# Reading a minibinder's interface with a DUF1902 protein

How can one small protein satisfy greasy side chains, charged groups and exposed backbone all at once? That is the problem posed by this site on a DUF1902 domain-containing protein from Planctomycetales. Nonpolar surfaces need covering, but any polar group buried along the way gives up water and needs a new partner.

The target sequence: MDLSKYSGSGDVPVFNCVIYVSKSDDGGIHARVANLAEFECAAASEREAIMKLVPAFKERVRVLTQSGSEIPWIEPPSPKEPAEQERFVPVHL

The starting binder, a helical protein of 81 residues: MSLREKALEVARDFKENGYTEEDFLSEEVGKEFVEYAIKNYGSKNHFAYIVEGGLDFSDPFDRELIISYMIYFRNIFREAQ

Predicted complex (target, then binder):
Amino acid sequence: MDLSKYSGSGDVPVFNCVIYVSKSDDGGIHARVANLAEFECAAASEREAIMKLVPAFKERVRVLTQSGSEIPWIEPPSPKEPAEQERFVPVHL
Amino acid sequence: MSLREKALEVARDFKENGYTEEDFLSEEVGKEFVEYAIKNYGSKNHFAYIVEGGLDFSDPFDRELIISYMIYFRNIFREAQ
């Protein structure tokens, strides 16, 4: 339990990780990040896909933030295909 | 209704039940809020992987997810009337 470091009125940055998941023909999951380029994966389950994408997304955002670079958000997020389902995953640094 | 609008409704409901911003510092209240928000805010599509698998608060990945959701909803809670 360490939520106390997030207390107070200060803004704690939370970044949206918008993920589209879909079922592959082989029974697995394909997933891609819709609001930042170059993040996609295949996995046996949604949880496994999220566990691959979210840390990579967080690291990219962390590195860009620390270097003072703008994050090249895709805004609005890439279009969702009909077979895809949207997952909202907040990420804090 | 948008994701944000749904989150605002949940936050208002929590305020009506006496929760305050400081309650989001507590693990017990945080777990309750996230689970309530997932059930009421997230369509099965947004949070299905968490609900189906269950959150394991001893798992470092699950704890980071919970913390992120709590921060997100606390920010929404702060904005809600």
């Amino acid at each position: 339990m360490d939520l106390s470091k997030y207390s107070g009125s200060g803004d704690v940055p939370v970044f949206n990780c918008v993920i589209y998941v879909s079922k592959s023909d082989d029974g697995g999951i394909h997933a891609r990040v819709a609001n930042l380029a170059e993040f996609e994966c295949a996995a046996a389950s949604e949880r496994e896909a999220i566990m691959k994408l979210v840390p990579a997304f967080k690291e990219r955002v962390r590195v860009l933030t620390q270097s003072g670079s703008e994050i090249p958000w895709i805004e609005p997020p890439s279009p969702k295909e009909p077979a895809e389902q949207e997952r909202f995953v907040p990420v804090h640094l | 209704m948008s994701l944000r609008e749904k989150a605002l409704e949940v936050a208002r409901d929590f305020k009506e039940n006496g929760y305050t911003e400081e309650d989001f510092l507590s693990e017990e209240v945080g777990k309750e809020f996230v689970e309530y928000a997932i059930k009421n805010y997230g369509s099965k599509n947004h949070f299905a992987y968490i609900v189906e698998g269950g959150l394991d608060f001893s798992d470092p990945f699950d704890r980071e997810l919970i913390i992120s959701y709590m921060i997100y909803f606390r920010n929404i809670f702060r904005e809600a009337q």

Every structure and every change in binding here comes from computation, and none from measurement.

The binder's fourth helix runs from a helical patch on the target, around I50, past the strand ending at H92, to the loop following Y6. Its third helix meets the strand at target R87 and F88. Each trial makes swaps in the baseline, the best binder so far, and they carry forward only if the prediction improves.

## The target's helical patch

Trial 1. How would you characterise the impact of F61E+R63M+E64K on the bound state?

Prediction: it is greatly destabilised. In the baseline, binder F61 lies against target I50, M51, V54 and P55, while binder E64 pairs with target K58 and hydrogen-bonds to H92. Binder R63 only grazes target M1. The variant has no reliable pose, but a charge on a greasy patch and a lysine facing a lysine are both plausible costs.

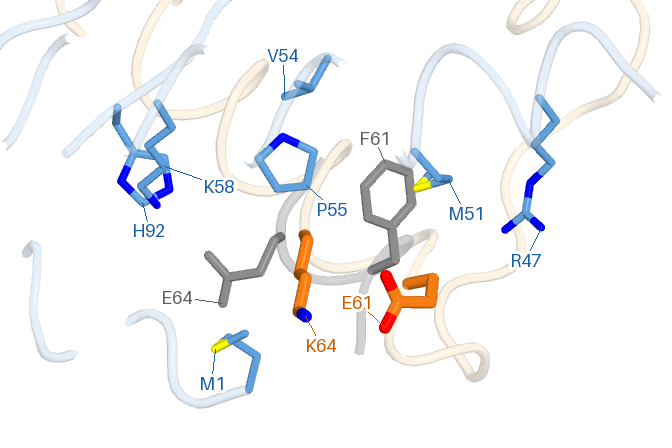
F61E and E64K near target M51, V54, P55, K58 and H92, with old side chains grey, new ones orange and target residues blue. Dashes in these pictures mark polar contacts in a single prediction; only those that persist from model to model count as bonds in the text.

Trial 2. Weaker or stronger: the binder with F61M+I71T?

Prediction: weaker. Methionine stays nonpolar but lacks the broad ring of F61. Threonine brings a hydroxyl to where binder I71 rests on target Y6, V12, V14 and H92. Either could loosen the fit, though the new pose is too uncertain to tell.

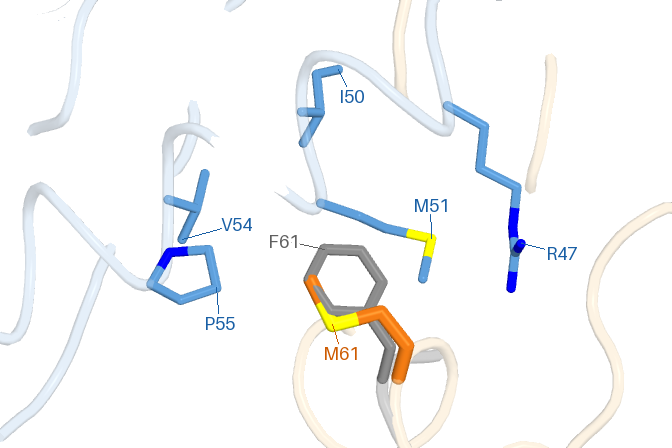
F61M beside target I50, M51, V54 and P55.

## The strand edge and the surface around target Y6

Trial 3. Should H46Q+G53E be considered a gain-of-binding variant?

Prediction: yes, it gains binding, and both swaps enter the baseline. Binder H46 packs on target F88, whereas the glutamine only brushes E86, R87 and F88. Position 53 goes from no steady contact to grazing target R47, against which binder Y49 now also packs. An acid near that arginine may help, but these light contacts explain little.

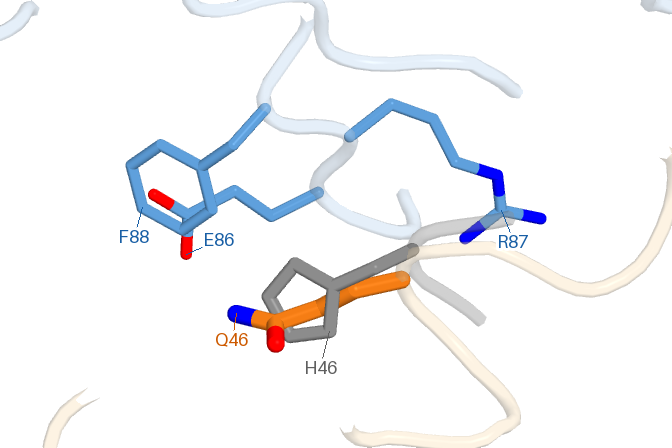
H46Q beside target E86, R87 and F88.

Trial 4. What does E64K+L65K+I71F do to the bound state?

Prediction: it destabilises it. Reversing the charge at 64 removes the salt bridge to target K58. Binder K65, like the leucine before it, makes only glancing contact, in nonpolar surroundings. F71 keeps target Y6, V12 and H92 but loses V14, and binder I67 and R74 stop packing on Y6. Perhaps the ring disturbs its neighbours, though the lysines could equally be responsible.

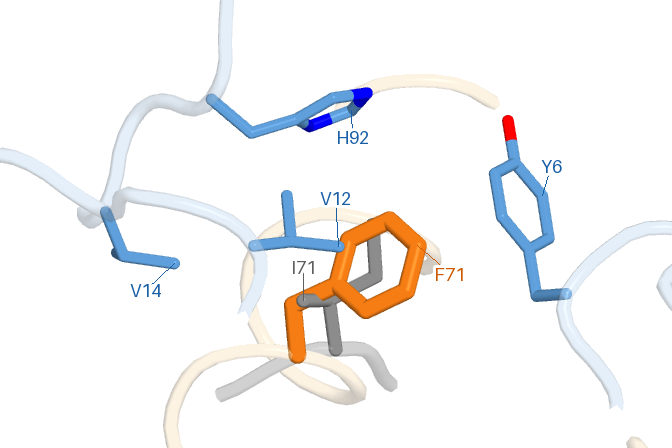
I71F among target Y6, V12, V14 and H92.

Trial 5. Is the binder weaker or stronger with F47R+Y49N+R78D?

Prediction: much weaker, with no dependable pose. Baseline F47 only skims target F88, but binder Y49 covers target R47 and I50, a reach that asparagine lacks. Binder R78 bonds to the target's loop backbone and pairs with D11, so an aspartate there would probably turn attraction into repulsion.

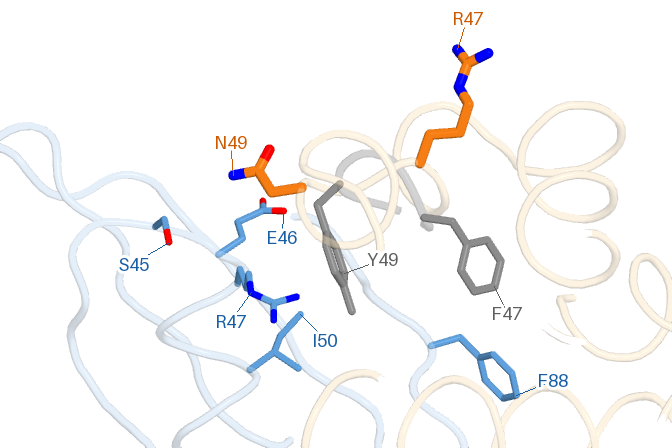
Y49N and F47R near target E46, R47, I50 and F88.

Trial 6. Does A7L+N45D+I71L count as a gain-of-binding variant?

Prediction: yes, by a large margin, and all three swaps join the baseline. Position 7 has no steady target contact before or after. Binder D45 keeps the backbone hydrogen bond to target R87 and places negative charge near that arginine. L71 holds target Y6, V12 and H92, letting go of V14.

Nearby, binder Q46 now hydrogen-bonds to and packs on target E86, and binder A48 settles against R87. Closer seating along the strand may explain the gain, but no swap can be credited alone. Notice that it comes despite losing the salt bridge from binder E64 to target K58.

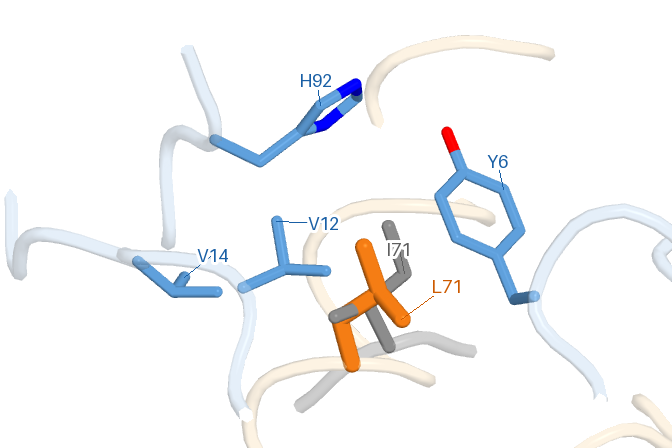
I71L among target Y6, V12, V14 and H92.

## The target's arginines and N-terminal stretch

Trial 7. How does the bound state respond to A48V+D62Q?

Prediction: it is strongly destabilised. Valine packs on target R87 just as alanine does. The clearer change is at binder 62, where a salt bridge to target R47 fades to a faint touch. Glutamine is polar but neutral, so the missing charge is a likely cost.

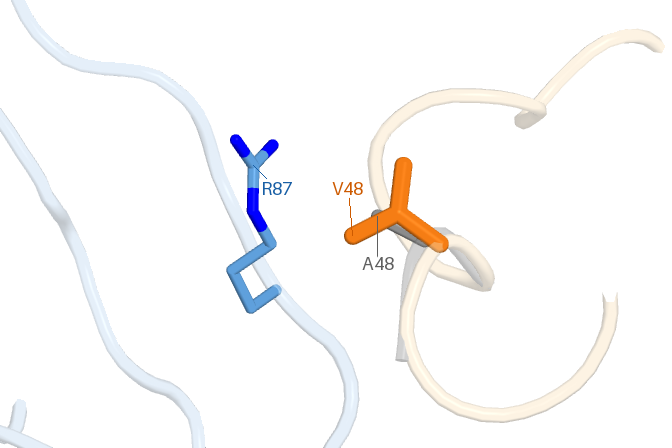
A48V against target R87.

Trial 8. Weaker or stronger with E27M+F61W+F73W?

Prediction: far weaker. In the baseline, binder E27 leans on target M1, F61 on the helical patch, and F73 on target F88. Tryptophan is aromatic too, but its larger ring system may not fit where phenylalanine does. Without a trustworthy pose, that remains a guess.

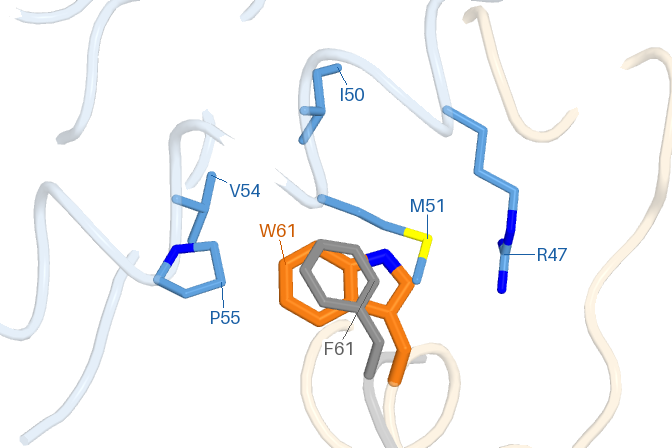
F61W beside target I50, M51, V54 and P55.

Trial 9. Would you call L3G+E22D+L25V a gain-of-binding variant?

Prediction: no, it loses a great deal. Glycine removes binder L3's packing on target F88, and it tends to destabilise helices. Binder L25 reaches target L3, Y6 and S7, while the shorter valine keeps only S7. Position 22 grazes target S7 and G8 with either acid, so lost nonpolar contact seems the likelier cause.

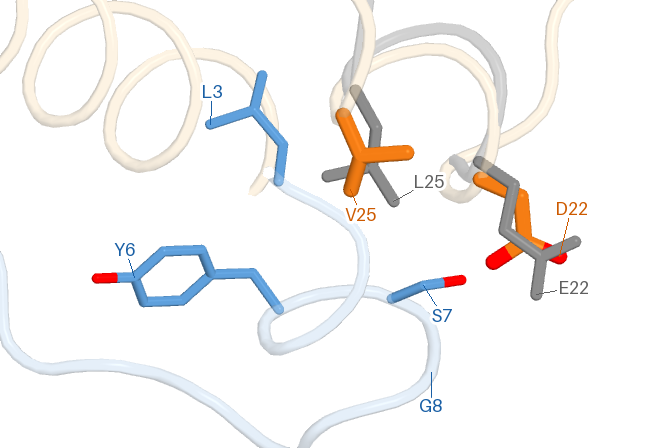
L25V and E22D near target L3, Y6, S7 and G8.

Trial 10. How would you describe the effect of E27T+D45L+L71M on the bound state?

Prediction: it is greatly destabilised, although binder T27 adds hydrogen bonding to the backbone of target M1. Leucine at 45 loses the backbone bond to target R87, and binder Q46 and A48 lose their packing along the strand. M71 retains target Y6 and V12 but not H92. These losses apparently outweigh the new bonding.

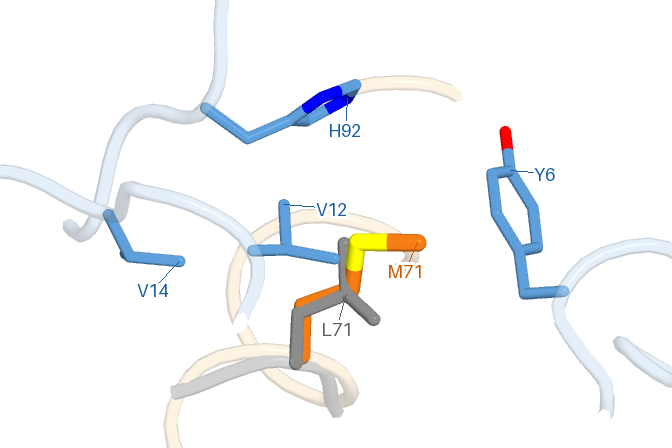
L71M among target Y6, V12, V14 and H92.

Trial 11. Does E27Q+L71V make the binder weaker or stronger?

Prediction: much weaker. Binder 27 still packs on target M1. Valine at 71 keeps target Y6 and V12 but trades H92 for V14. Farther away, binder Q46 releases target E86 and binder A48 leaves R87, suggesting that a small local change can shift how the whole binder sits.

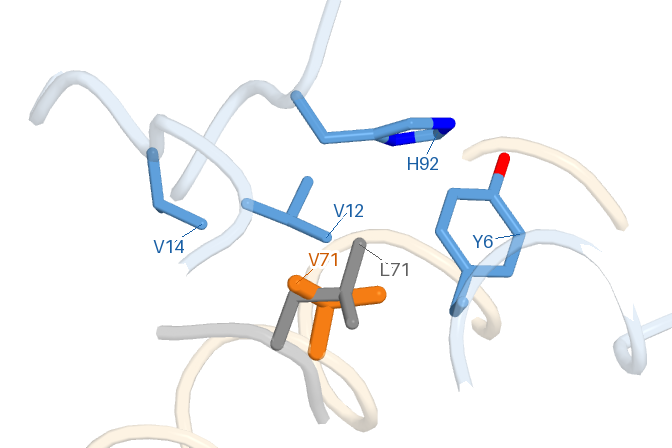
L71V among target Y6, V12, V14 and H92.

## Polar contacts along the target's C-terminal strand

Trial 12. Is D45E+Y49F+F77G a gain-of-binding variant?

Prediction: no, it loses heavily. Binder E45 keeps the bond to target R87 and reaches farther, pairing with K80 and contacting Q85 and the E86 backbone. Removing the hydroxyl of binder Y49, however, ends its hydrogen bond to target E46, and the ring leaves E46 and R87. Position 77 has no steady target contact, but glycine could weaken its helix. Extra contacts at one position guarantee nothing.

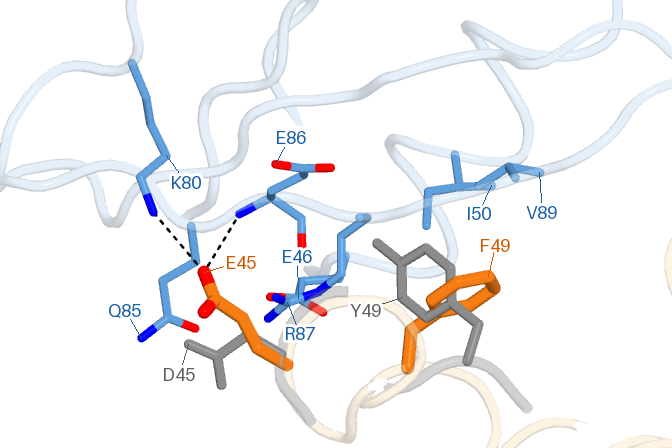
Y49F and D45E near target E46, I50, K80, E86 and R87.

Trial 13. What happens to the bound state with Q46A+A48I+S68D?

Prediction: it is strongly destabilised. Alanine at 46 gives up the hold on target E86 and the backbone bond to F88. Binder I48 still packs on target R87. D68 keeps serine's packing on target P90 and V91 and its bonding to H92, but loses the bond to P90's backbone. That fits the chemistry, since a charged aspartate cannot donate a hydrogen bond to a carbonyl as serine can.

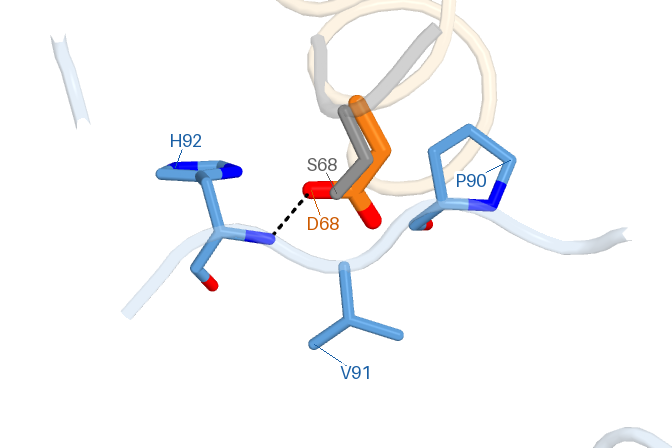
S68D beside target P90, V91 and H92.

Trial 14. Weaker or stronger: the binder carrying Q46A+Y49F?

Prediction: far weaker. This time binder A46 keeps the backbone bond to target F88, yet still loses E86. F49 packs on target E46, R47 and I50, but leaves R87 and V89 and cannot hydrogen-bond to E46. Both swaps remove a polar group that meets a target glutamate, which suggests that at least one of those pairings matters.

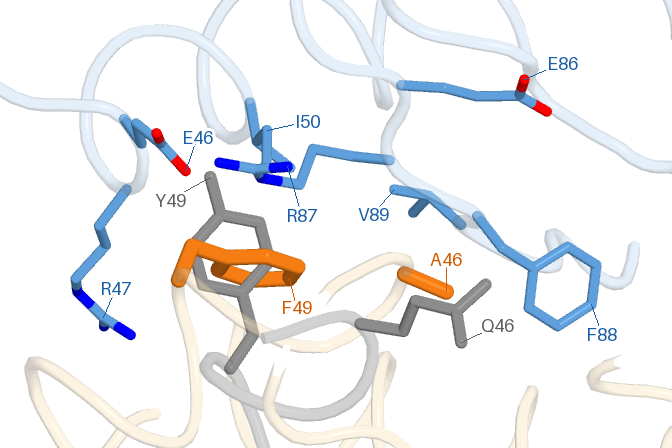
Y49F and Q46A near target E46, R47, I50, E86 and F88, with the old binder laid onto the new pose.

## Across the interface, from target Y6 to F88

Trial 15. Should we regard E22F+D62G+R78K as a gain-of-binding variant?

Prediction: no, binding drops sharply. Binder 22 remains at the fringe, by target S7. G62 forfeits the salt bridge to target R47, as glutamine did. K78 keeps target D11 and the S9 backbone but loses G10, plausibly because lysine cannot spread hydrogen bonds as widely as arginine.

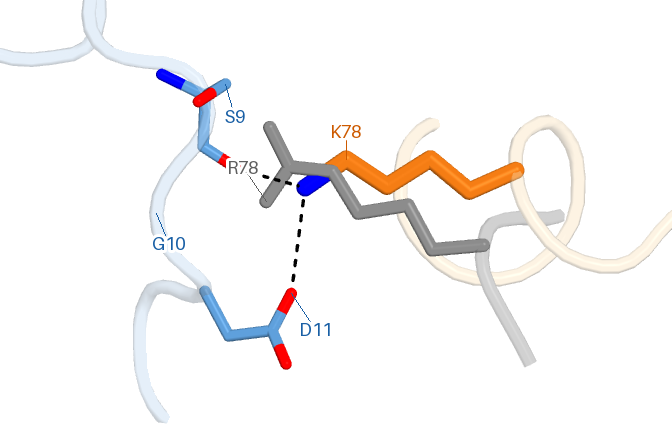
R78K beside target S9, G10 and D11.

Trial 16. What is the impact of L25V+L71F on the bound state?

Prediction: it is greatly destabilised. Binder V25 stops packing on target L3 and Y6, though it keeps S7, adds S4 and forms a backbone bond with L3. F71 touches the same target residues as leucine: Y6, V12 and H92. The contacts do not readily explain so large a loss.

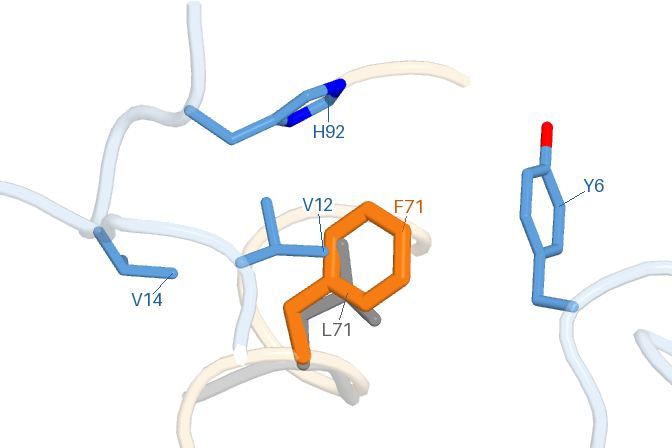
L71F among target Y6, V12, V14 and H92.

Trial 17. Do you expect a weaker or stronger binder from F61S+Y69D+R78Q?

Prediction: much weaker, and no convincing pose emerges. Serine is too small and polar to replace F61 on the helical patch. Aspartate removes the binder Y69 ring, which packs on target F88 and P90 while the residue bonds to F88's backbone. Glutamine at 78 cannot form a salt bridge with target D11. Any of these could be costly.

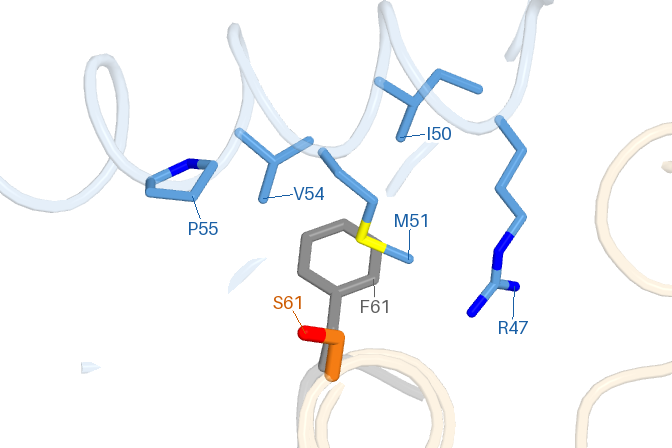
F61S beside target I50, M51, V54 and P55.

Trial 18. Does D45E+Q46E qualify as a gain-of-binding variant?

Prediction: no, it loses substantially. Binder E45 again reaches target K80, and the backbone bonds to target R87 and F88 survive. At binder 46, though, an amide that hydrogen-bonds to target E86 becomes an acid close to it. Repulsion is a natural explanation, although E45 also appears in trial 12 and may share the cost.

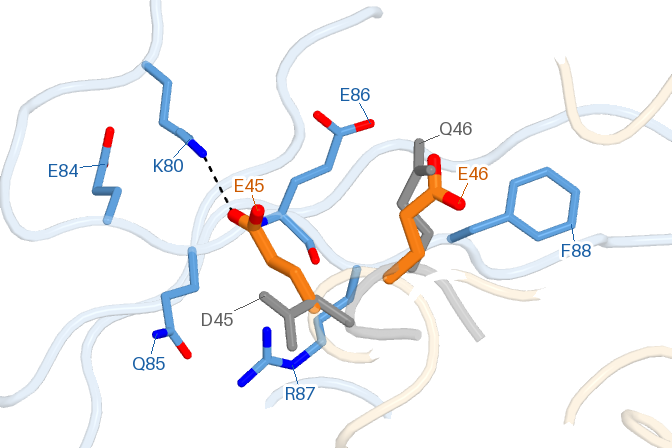
D45E and Q46E near target K80, Q85, E86, R87 and F88.

Trial 19. How would you characterise the bound state with L71F+R74M?

Prediction: strongly destabilised. F71 again keeps leucine's partners. Binder R74 hydrogen-bonds to target S9 and the Y6 backbone, whereas methionine merely brushes V12, probably leaving the loop less secure. Binder Q46 and A48 also lose their packing on the strand, and the return of the salt bridge to target K58 does not compensate.

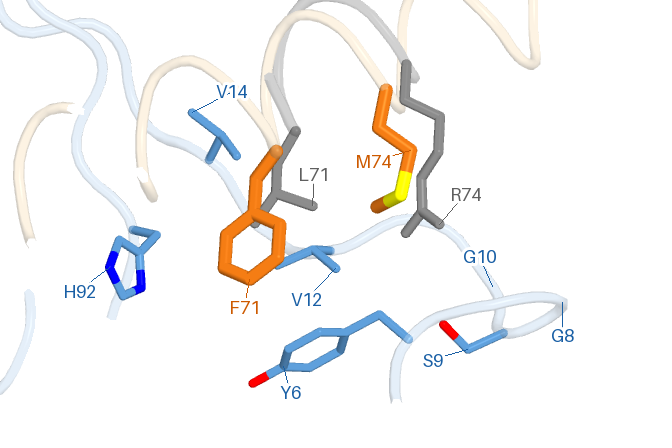
L71F and R74M near target Y6, S9, V12 and H92.

## What this target wants

The best design is the baseline from trial 6, carrying A7L+N45D+H46Q+G53E+I71L. It is predicted to bind far better than the start, with a confidently modelled interface.

Its sequence: MSLREKLLEVARDFKENGYTEEDFLSEEVGKEFVEYAIKNYGSKDQFAYIVEEGLDFSDPFDRELIISYMLYFRNIFREAQ

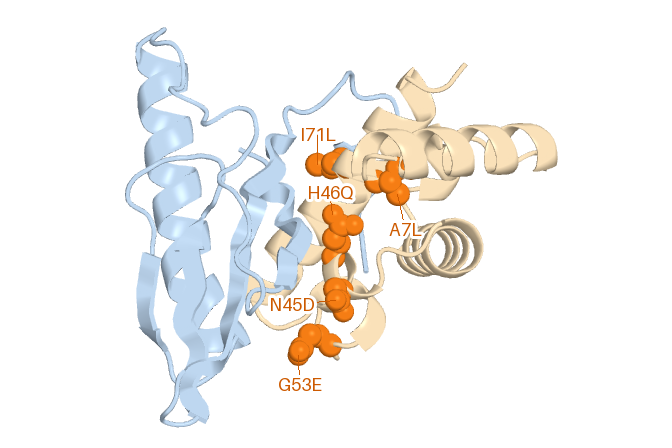
The final complex, with the target pale blue, the binder pale orange and side chains that differ from the start as orange spheres.

Because swaps always come in groups, preferences at single positions are inferences.

The predictions favour well-fitted nonpolar side chains: binder F61 on target I50, M51, V54 and P55, binder L71 on target Y6, V12 and H92, and binder L25 on the target's N-terminal stretch. Binder L3, Y69, Y72 and F73 gather around target F88.

Along the strand, they favour binder D45 and a small A48 beside target R87, a neutral Q46 facing target E86, and S68 bonding to the backbone of target P90 and H92. Binder Y49 offers both a ring for target I50 and a hydroxyl for target E46.

At the edges, they favour complementary charge and hydrogen bonding: binder D59 and D62 against target R47, and arginines at binder 74 and 78 for the target loop from Y6 to D11. The salt bridge to target K58 appears dispensable.

The predictions argue against like charges facing each other, stripping polar groups that have partners, and putting glycine in helices. Even conservative swaps deserve caution at binder 61 and 71, where keeping a side chain nonpolar does not ensure that the predicted binding holds.